The target is the CesD2 protein from Enterobacterales.

Target sequence: MVDTFNDEVLNHYLEQKGYTIQKEFLCGSAFFIGWRIETSFFSLAYRLDEQELILCSFEARNQTGLNGPVLSLTRLLEELYHHFSGIKKISAMKSKIGSDSERQKREELFNYFIRKGAVQQETEDGIWFVMNVNS

Starting binder: DNGMRFTKDELRRMIKAVQYILANLPSGKDKTVKVPMGENTFTVRFRDGVITVVLPDGEQIMRMKLTEKELRDLLEALKDILAQ

This is the structural model for those sequences.
């Protein structure tokens, strides 16, 4: 049996750790677009595409602390790729949509990715931040 | 429940883009259709036998590798959203 790593395995692990995983659908339709995890610090939409974990959205929860949502997300991501050698990439697309506050939170996340060795790639689909892991 | 993130004109153009790619699949030729959506772009691409959709929806951006069936399912979902 070749590679058994898939989103079922990933989500089972997250559920065993106490996270709630929900399906995400396009605009209230029946079309599945990805998974959503909710924590006290953030809401994250994601997809697993073979060995690439794609971060589709990141929403910081309303908080008053200094290092809440971004640090919480990055700790979760490190736990995942340390546990699953099948994750080879973590990627997120740069978007300019949203309020200044929302854009600042995304910039904080992207700056953290860069500090962890992510690179900015210009692609035909836009600007992507890609972190190669488990190589 | 206001999940709408697209104008009706944007939805119509997205539908046409998906229909174009679906109609192109038997040719085997690489094709890409892009639909502007303000600062983002909806993309449907067929290249080297792989269908890729880049779907901006508010602040989320989904990049998806889809089967032909899934692309047909997306087409129906877009039509349903437009009919709302």
């Amino acid at each position: 049996m070749v590679d058994t790593f898939n989103d079922e395995v990933l989500n089972h692990y997250l559920e065993q750790k106490g996270y709630t995983i929900q399906k995400e659908f396009l605009c209230g339709s029946a079309f599945f677009i990805g998974w959503r995890i909710e924590t006290s610090f953030f809401s994250l939409a994601y997809r697993l595409d073979e060995q690439e974990l794609i971060l589709c959205s990141f929403e910081a929860r309303n908080q008053t602390g200094l290092n809440g949502p971004v640090l919480s997300l990055t700790r979760l991501l490190e736990e995942l790729y340390h546990h699953f050698s099948g994750i080879k990439k973590i990627s997120a697309m740069k978007s300019k949509i949203g309020s200044d506050s929302e854009r600042q939170k995304r910039e904080e996340l992207f700056n953290y990715f860069i500090r962890k060795g992510a690179v900015q790639q210009e692609t035909e689909d836009g600007i992507w931040f890609v972190m190669n892991v488990n190589s | 429940d206001n999940g709408m993130r697209f104008t009706k004109d944007e939805l119509r153009r997205m539908i046409k883009a998906v229909q174009y790619i679906l109609a192109n699949l038997p040719s085997g030729k690489d094709k890409t259709v892009k639909v502007p959506m303000g600062e983002n772009t909806f993309t449907v691409r067929f290249r080297d036998g792989v269908i890729t959709v880049v779907l901006p929806d508010g602040e989320q951006i989904m990049r998806m590798k889809l089967t032909e069936k899934e692309l047909r399912d997306l087409l129906e979902a877009l039509k349903d959203i437009l009919a709302q």

All structures and outcomes here are computed rather than measured, with each effect judged by comparing predicted interfaces.

## Step 1: N40F+Q60Y

Binder N40 grazes target I97, while Q60 hydrogen-bonds to target R36 and S57. Were the binder to carry N40F+Q60Y, how would it fare against the starting design, our first parent sequence?

Result: Likely worse, so both edits are dropped. F40 rests against target S95 and I97. Y60 keeps the bond to target R36 and reaches E24, I33 and A45, but leaves S57, and binder F6 loses target L26. The added contacts apparently fail to repay the losses.

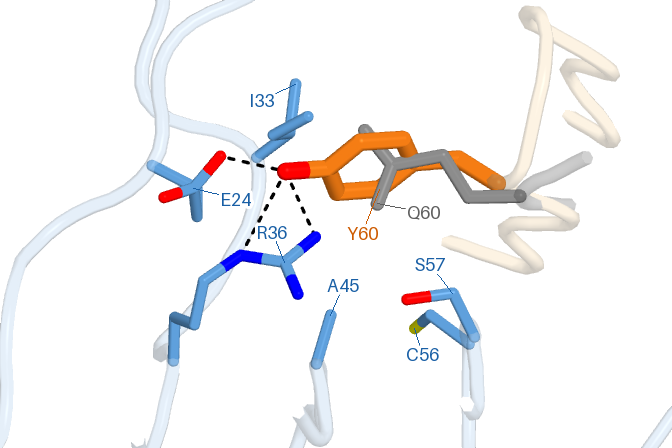
Q60Y, with the old side chain in gray, the new one in orange, and target residues including E24, R36 and S57 in blue. Throughout, dashed lines are the polar contacts of just the one model drawn; only those that persist from model to model count as bonds in the text.

## Step 2: R45Q+I61F

Binder R45 forms salt bridges with target E124 and D125. I61 makes a backbone hydrogen bond with target C56 and lies against M93 and S95. Does R45Q+I61F sacrifice binding strength?

Result: Yes, predicted strength falls, and the parent sequence stays. Q45 offers only a hydrogen bond to target E124. F61 still meets target M93 and S95 but loses the C56 bond. A bulky ring may fit poorly where the backbones meet, though either edit could be responsible.

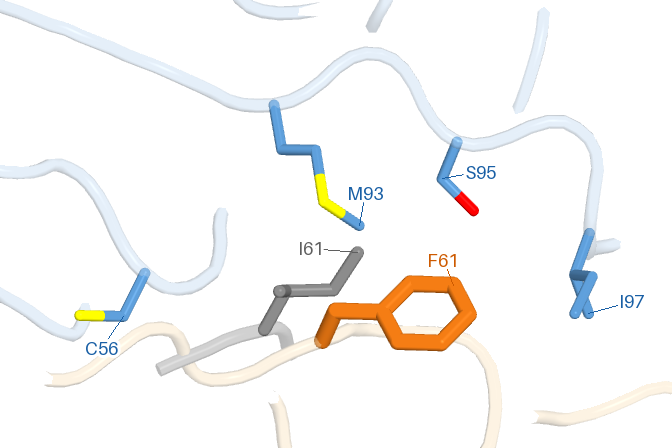
I61F beside target C56, M93, S95 and I97.

## Step 3: E59D+R63E

Binder E59 sits near the like charge of target E102, while R63 pairs with target E52 and leans on W128. Does E59D+R63E confer improved recognition of the target?

Result: No, modelled recognition worsens, and neither edit is kept. The binder shifts, leaving D59 without a steady partner. E63 touches target M93 and W128 and bonds to the C56 backbone, but the salt bridge is gone. A negative charge plausibly suits the neighbourhood of target E52 poorly.

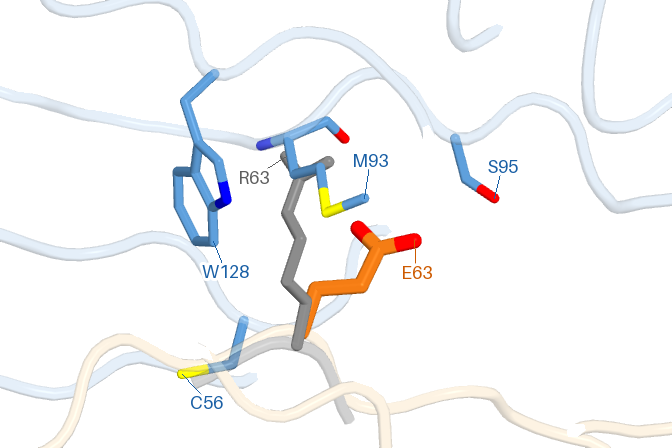
R63E near target C56, M93 and W128, with the old binder laid onto the new pose.

## Step 4: E59F+M62Y

Binder E59 still faces target E102, and M62 lies against target I33 and C56. How would a binder carrying E59F+M62Y fare relative to the parent sequence?

Result: Likely better, and it becomes the new parent sequence. F59 settles against target I97 and G98, while Y62 retains the methionine's partners. Trading charge repulsion for nonpolar contact is a reasonable explanation, although the tyrosine ring may contribute too.

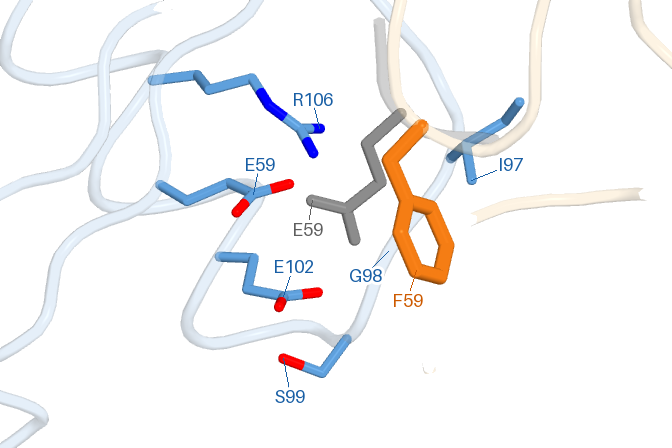
E59F among target I97, G98, E102 and R106.

## Step 5: R45W+R63S

Binder R45 pairs with target E124 and D125, and R63 with target E52. Does replacing both arginines through R45W+R63S cost binding strength?

Result: No, predicted strength is about preserved, though without a gain the parent sequence stands. In a shifted pose, W45 meets target T123, and S63 touches target M93 and bonds to the C56 backbone. Binder R5 picks up target C27, and binder T52 picks up target W128. These contacts may offset the lost salt bridges.

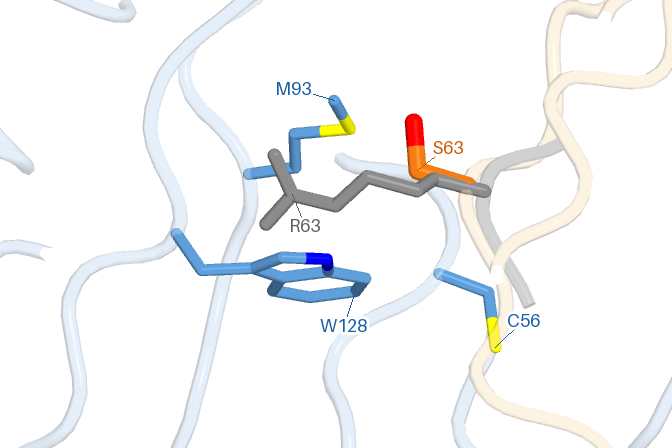
R63S near target C56, M93 and W128, with the old binder overlaid on the new pose.

## Step 6: Y62H+R63T

Binder Y62 covers target I33 and C56, and its neighbour R63 engages target E52 and W128. Does Y62H+R63T improve recognition?

Result: No, recognition is predicted to worsen, so the edits are discarded. H62 hydrogen-bonds to target E24 and R36 and stays on I33. T63 bonds to the backbone of target C56 and touches M93 and W128. Salt bridges vanish at binder positions 63 and 47, and this, or a more polar ring on a nonpolar patch, may outweigh the new hydrogen bonds.

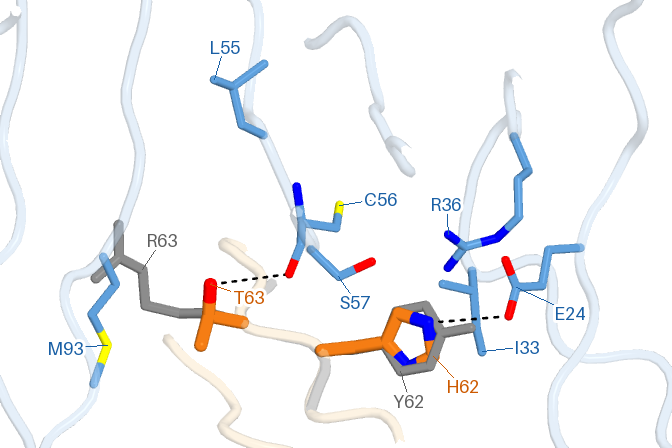
Y62H+R63T near target E24, I33, R36, C56 and M93, with the old binder laid onto the new pose.

## Step 7: I61V+Y62F

Binder I61 touches target M93 and S95, and Y62 touches target I33 and C56. Were both trimmed by I61V+Y62F, how would the binder compare?

Result: Likely on par with the parent sequence, which is retained. V61 keeps target M93 and the backbone bond to C56 but leaves S95. F62 adds contact with target A45 and R47. This suggests that the tyrosine hydroxyl is dispensable here.

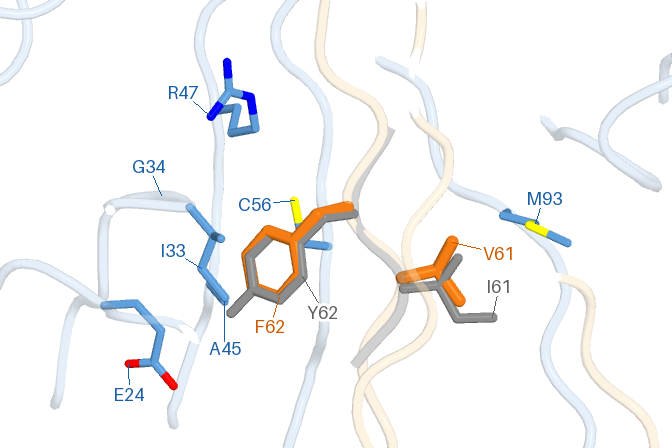
I61V+Y62F against target I33, A45, R47, C56 and M93.

## Step 8: V54H+R63L

Binder V54 rests on target D125, while R63 spans target E52 and W128. Does V54H+R63L sacrifice binding strength?

Result: Yes, computed strength drops, and the pair is set aside. H54 stays on target D125. L63 lies against target I54 and W128, and its backbone bonds to target R47. Leucine can mimic the greasy stem of arginine but not its charge, so the missing E52 salt bridge is a plausible cause, though H54 may share the blame.

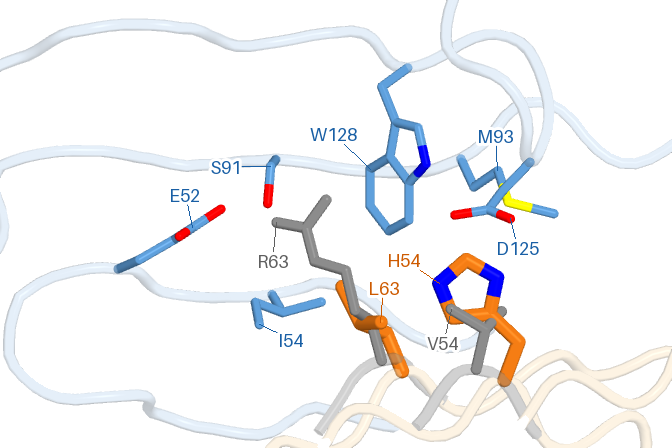
V54H+R63L with target E52, I54, D125 and W128.

## Step 9: I61A+K65R

Binder I61 bonds to the backbone of target C56 and contacts M93 and S95, whereas K65 only brushes target R47 and D49. Does I61A+K65R confer improved recognition?

Result: Yes, predicted recognition improves, and both edits join the parent sequence. A61 keeps the bond to target C56 and the contact with M93. R65 forms salt bridges with target D49 and E50. Elsewhere, binder N2 and M4 reach target E24 and C27, respectively. Arginine's broad charged tip may suit the acidic loop, and alanine may ease strand pairing, but their shares cannot be separated.

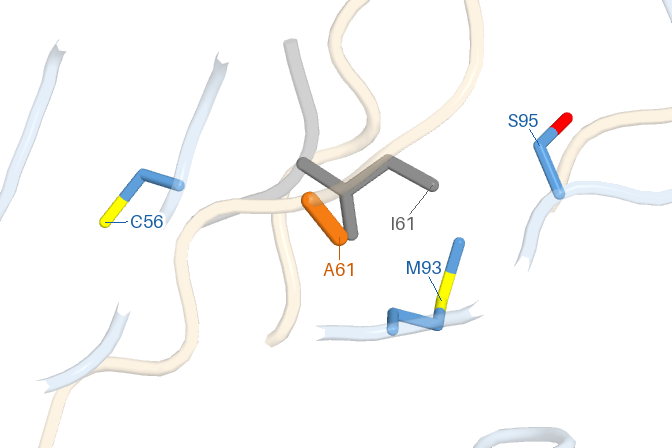
I61A beside target C56, M93 and S95.

## Step 10: D1N+P56K

Binder D1 skims target E24, and P56 has no steady partner. How would the binder fare with D1N+P56K?

Result: Likely level with the parent sequence, so neither edit is adopted. N1 meets target C27 and G28, while K56 touches target M93 and bonds to the D125 backbone. Binder N2 rearranges its hydrogen bonds, and binder M4 and L55 lose target C27 and L26, respectively. Gains and losses seem to cancel.

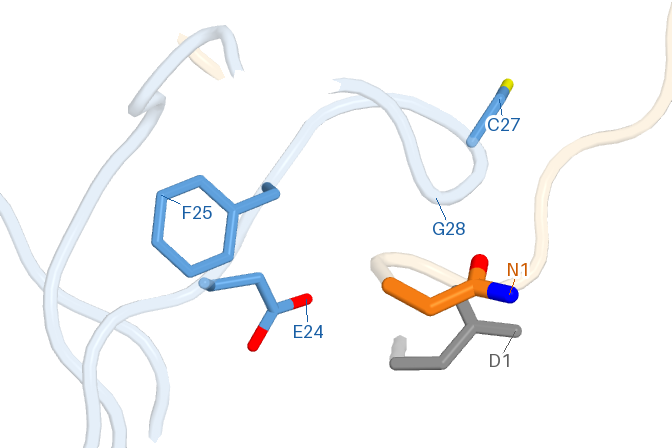
D1N near target E24, F25, C27 and G28.

## Step 11: M4I+E39D

Binder M4 and E39, both in loops, touch target C27 and I97, respectively. Does M4I+E39D give up binding strength?

Result: No, expected strength holds about steady, and the parent sequence is unchanged. I4 only grazes target C27, D39 still reaches target I97, and binder F59 eases off target S95. Each edit preserves the side chain's general character, which may explain the tolerance.

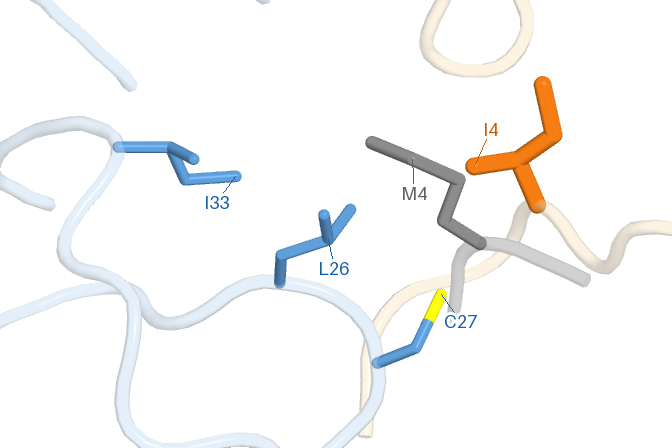
M4I beside target L26, C27 and I33.

## Step 12: M4I+S27T

Binder M4 lies on target C27, while binder S27, in the first helix, makes no lasting target contact. Does M4I+S27T sharpen recognition?

Result: No, modelled recognition is essentially unaffected, and the edits are left behind. This time I4 holds on to target C27, while T27 remains out of contact. Either nonpolar side chain appears adequate at position 4.

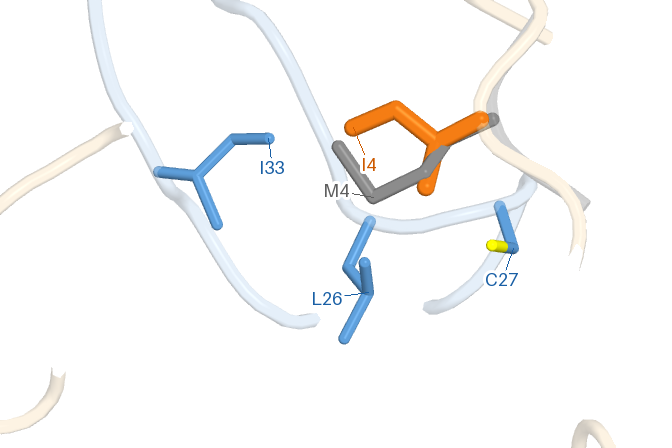
M4I with target L26, C27 and I33 nearby.

## Step 13: M4I+T41S

Binder T41, in the second strand, has no stable target partner, while M4 contacts target C27. Were the binder to carry M4I+T41S, how would it do?

Result: Likely as well as the parent sequence, which stays. I4 maintains the contact with target C27, and S41 gains none. The interface probably changes too little to matter.

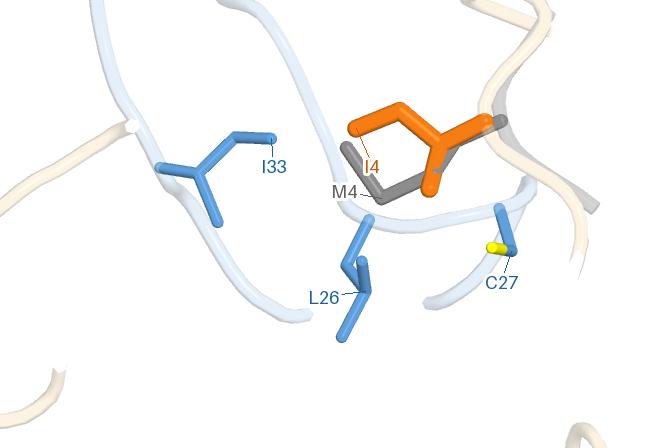
M4I and the neighbouring target residues L26, C27 and I33.

## Step 14: D57Y+F59I

Binder D57 hydrogen-bonds to target S57. In the current parent sequence, F59 bonds through its backbone to target S95 and nestles against S95, I97 and R106. Does D57Y+F59I sacrifice binding strength?

Result: No, predicted strength is roughly preserved, and the parent sequence carries on. Y57 covers target L26, C27 and I33 and bonds to the C27 backbone. I59 touches target E59 and keeps a bond to S95. Binder N2 and M4 lose contacts, so the tyrosine's new packing may merely make up for losses elsewhere.

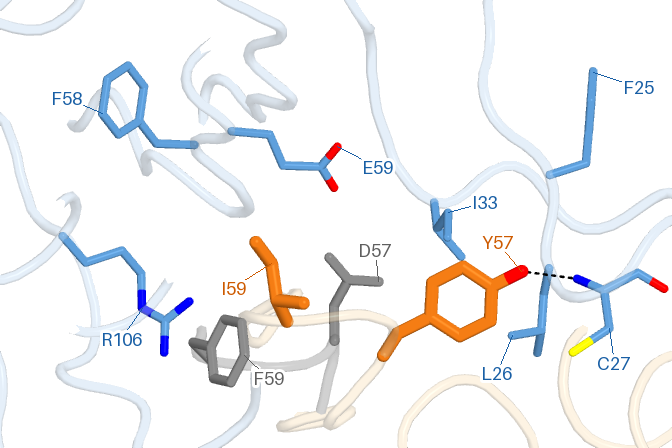
D57Y+F59I among target L26, C27, I33, E59 and R106.

## Step 15: A61I+E70M

Binder A61 pairs with the backbone of target C56 and touches M93, while E70, in the second helix, just reaches target F31. Does A61I+E70M confer improved recognition?

Result: No, predicted recognition becomes far worse, and both edits are rejected. The new residues keep the same partners, so local contacts do not explain the drop. Farther away, binder N2 and M4 lose target E24 and C27, contacts that appeared in step 9. A larger residue at 61 may alter how the binder sits, though M70 cannot be cleared.

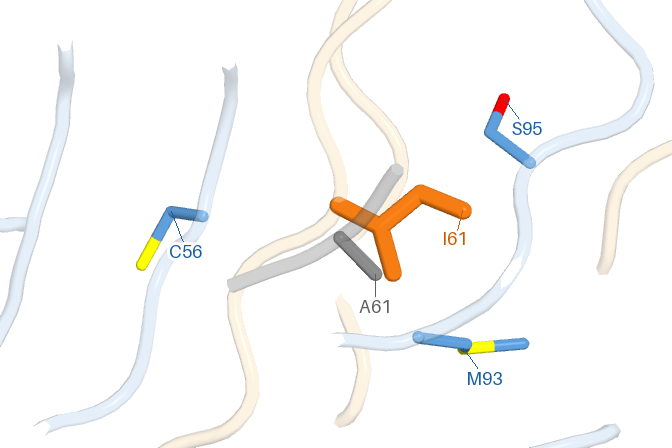
A61I beside target C56, M93 and S95.

## Step 16: G58Y+A61F

Binder G58 lightly touches target I97, and A61 sits against target C56 and M93. How would G58Y+A61F fare relative to the parent sequence?

Result: Likely worse, so the parent sequence remains. Y58 hardly engages target I97, and F61 only repeats alanine's contacts. Binder N2 and M4 again lose target E24 and C27. The recurrence supports an indirect cost of bulk at 61, although replacing a flexible loop glycine could also hurt.

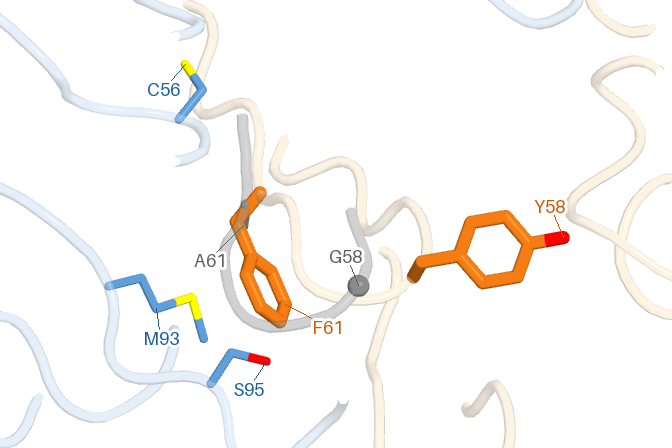
G58Y+A61F with target C56, M93 and S95.

## Step 17: R65H+I81W

Binder R65 forms salt bridges with target D49 and E50, and I81, in the second helix, lies against target L26, C27 and S29. Does R65H+I81W cost binding strength?

Result: Yes, the predicted loss is large, and neither edit is kept. H65 hydrogen-bonds to target D49 but forms no salt bridge. W81 loses target S29, and binder M4 and F6 come away from target C27. Histidine, shorter and mostly neutral, probably serves the acidic loop poorly, while tryptophan may crowd its neighbours.

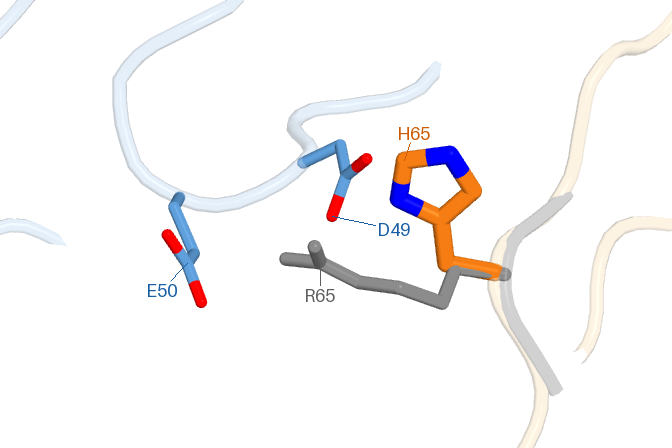
R65H facing target D49 and E50.

## Step 18: D1Y+K34Y

Binder D1 makes glancing contact with target E24, and K34, in the first strand, bonds to the backbone of target E124. Does D1Y+K34Y improve recognition?

Result: No, computed recognition is about the same, and the parent sequence stands. Y1 and Y34 merely brush target E38 and E124, respectively. The lysine's hydrogen bond disappears, which suggests that it contributes little.

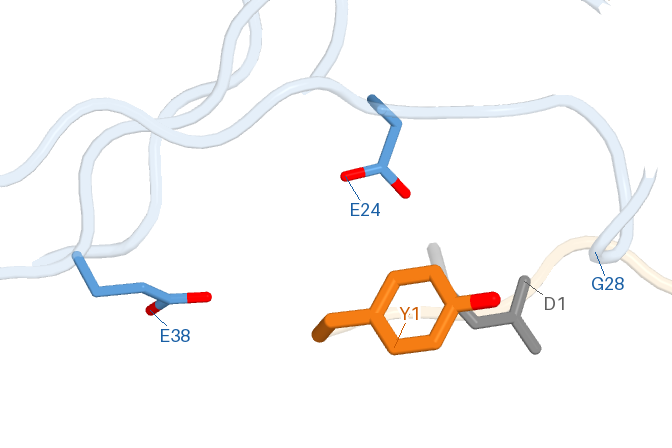
D1Y near target E24, G28 and E38, with the old binder overlaid on the new pose.

## What the predictions favor

The best design comes from step 9. It carries E59F+I61A+M62Y+K65R and is predicted to bind far better than the starting binder.

Final binder: DNGMRFTKDELRRMIKAVQYILANLPSGKDKTVKVPMGENTFTVRFRDGVITVVLPDGFQAYRMRLTEKELRDLLEALKDILAQ

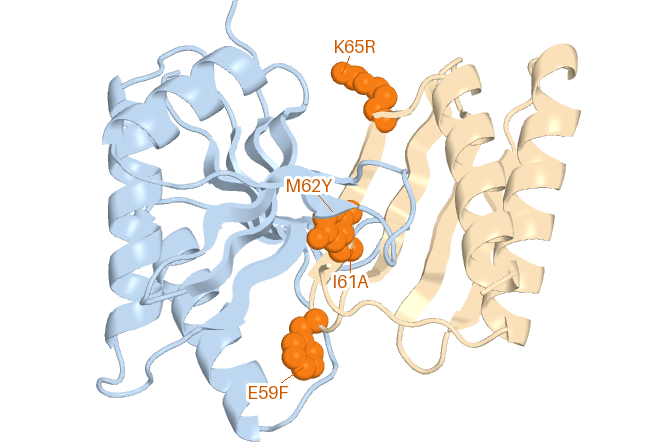
The final complex, with the target in pale blue, the binder in pale orange, and side chains that differ from the start as orange spheres.

The predictions favor an interface built around the binder's fourth strand, paired with the target backbone at C56. Because the edits come in pairs, each positional preference is an inference. Position 59 does well with a nonpolar residue in place of an acid near target E102. Position 61 favors a small alanine against target M93, and 62 takes tyrosine or phenylalanine over target I33. Arginine suits both 63, beside target E52 and W128, and 65, facing target D49 and E50. Binder M64, L66 and the second helix surround target F31, though those contacts go essentially untested.

The models disfavor designs with isoleucine or phenylalanine at 61, tyrosine at 60, histidine at 62 or 65, or tryptophan at 81. Replacing R63 usually accompanies a loss and at best breaks even. Binder positions 1, 4, 27, 34, 39 and 41 tolerate the edits tried but bring no predicted gain.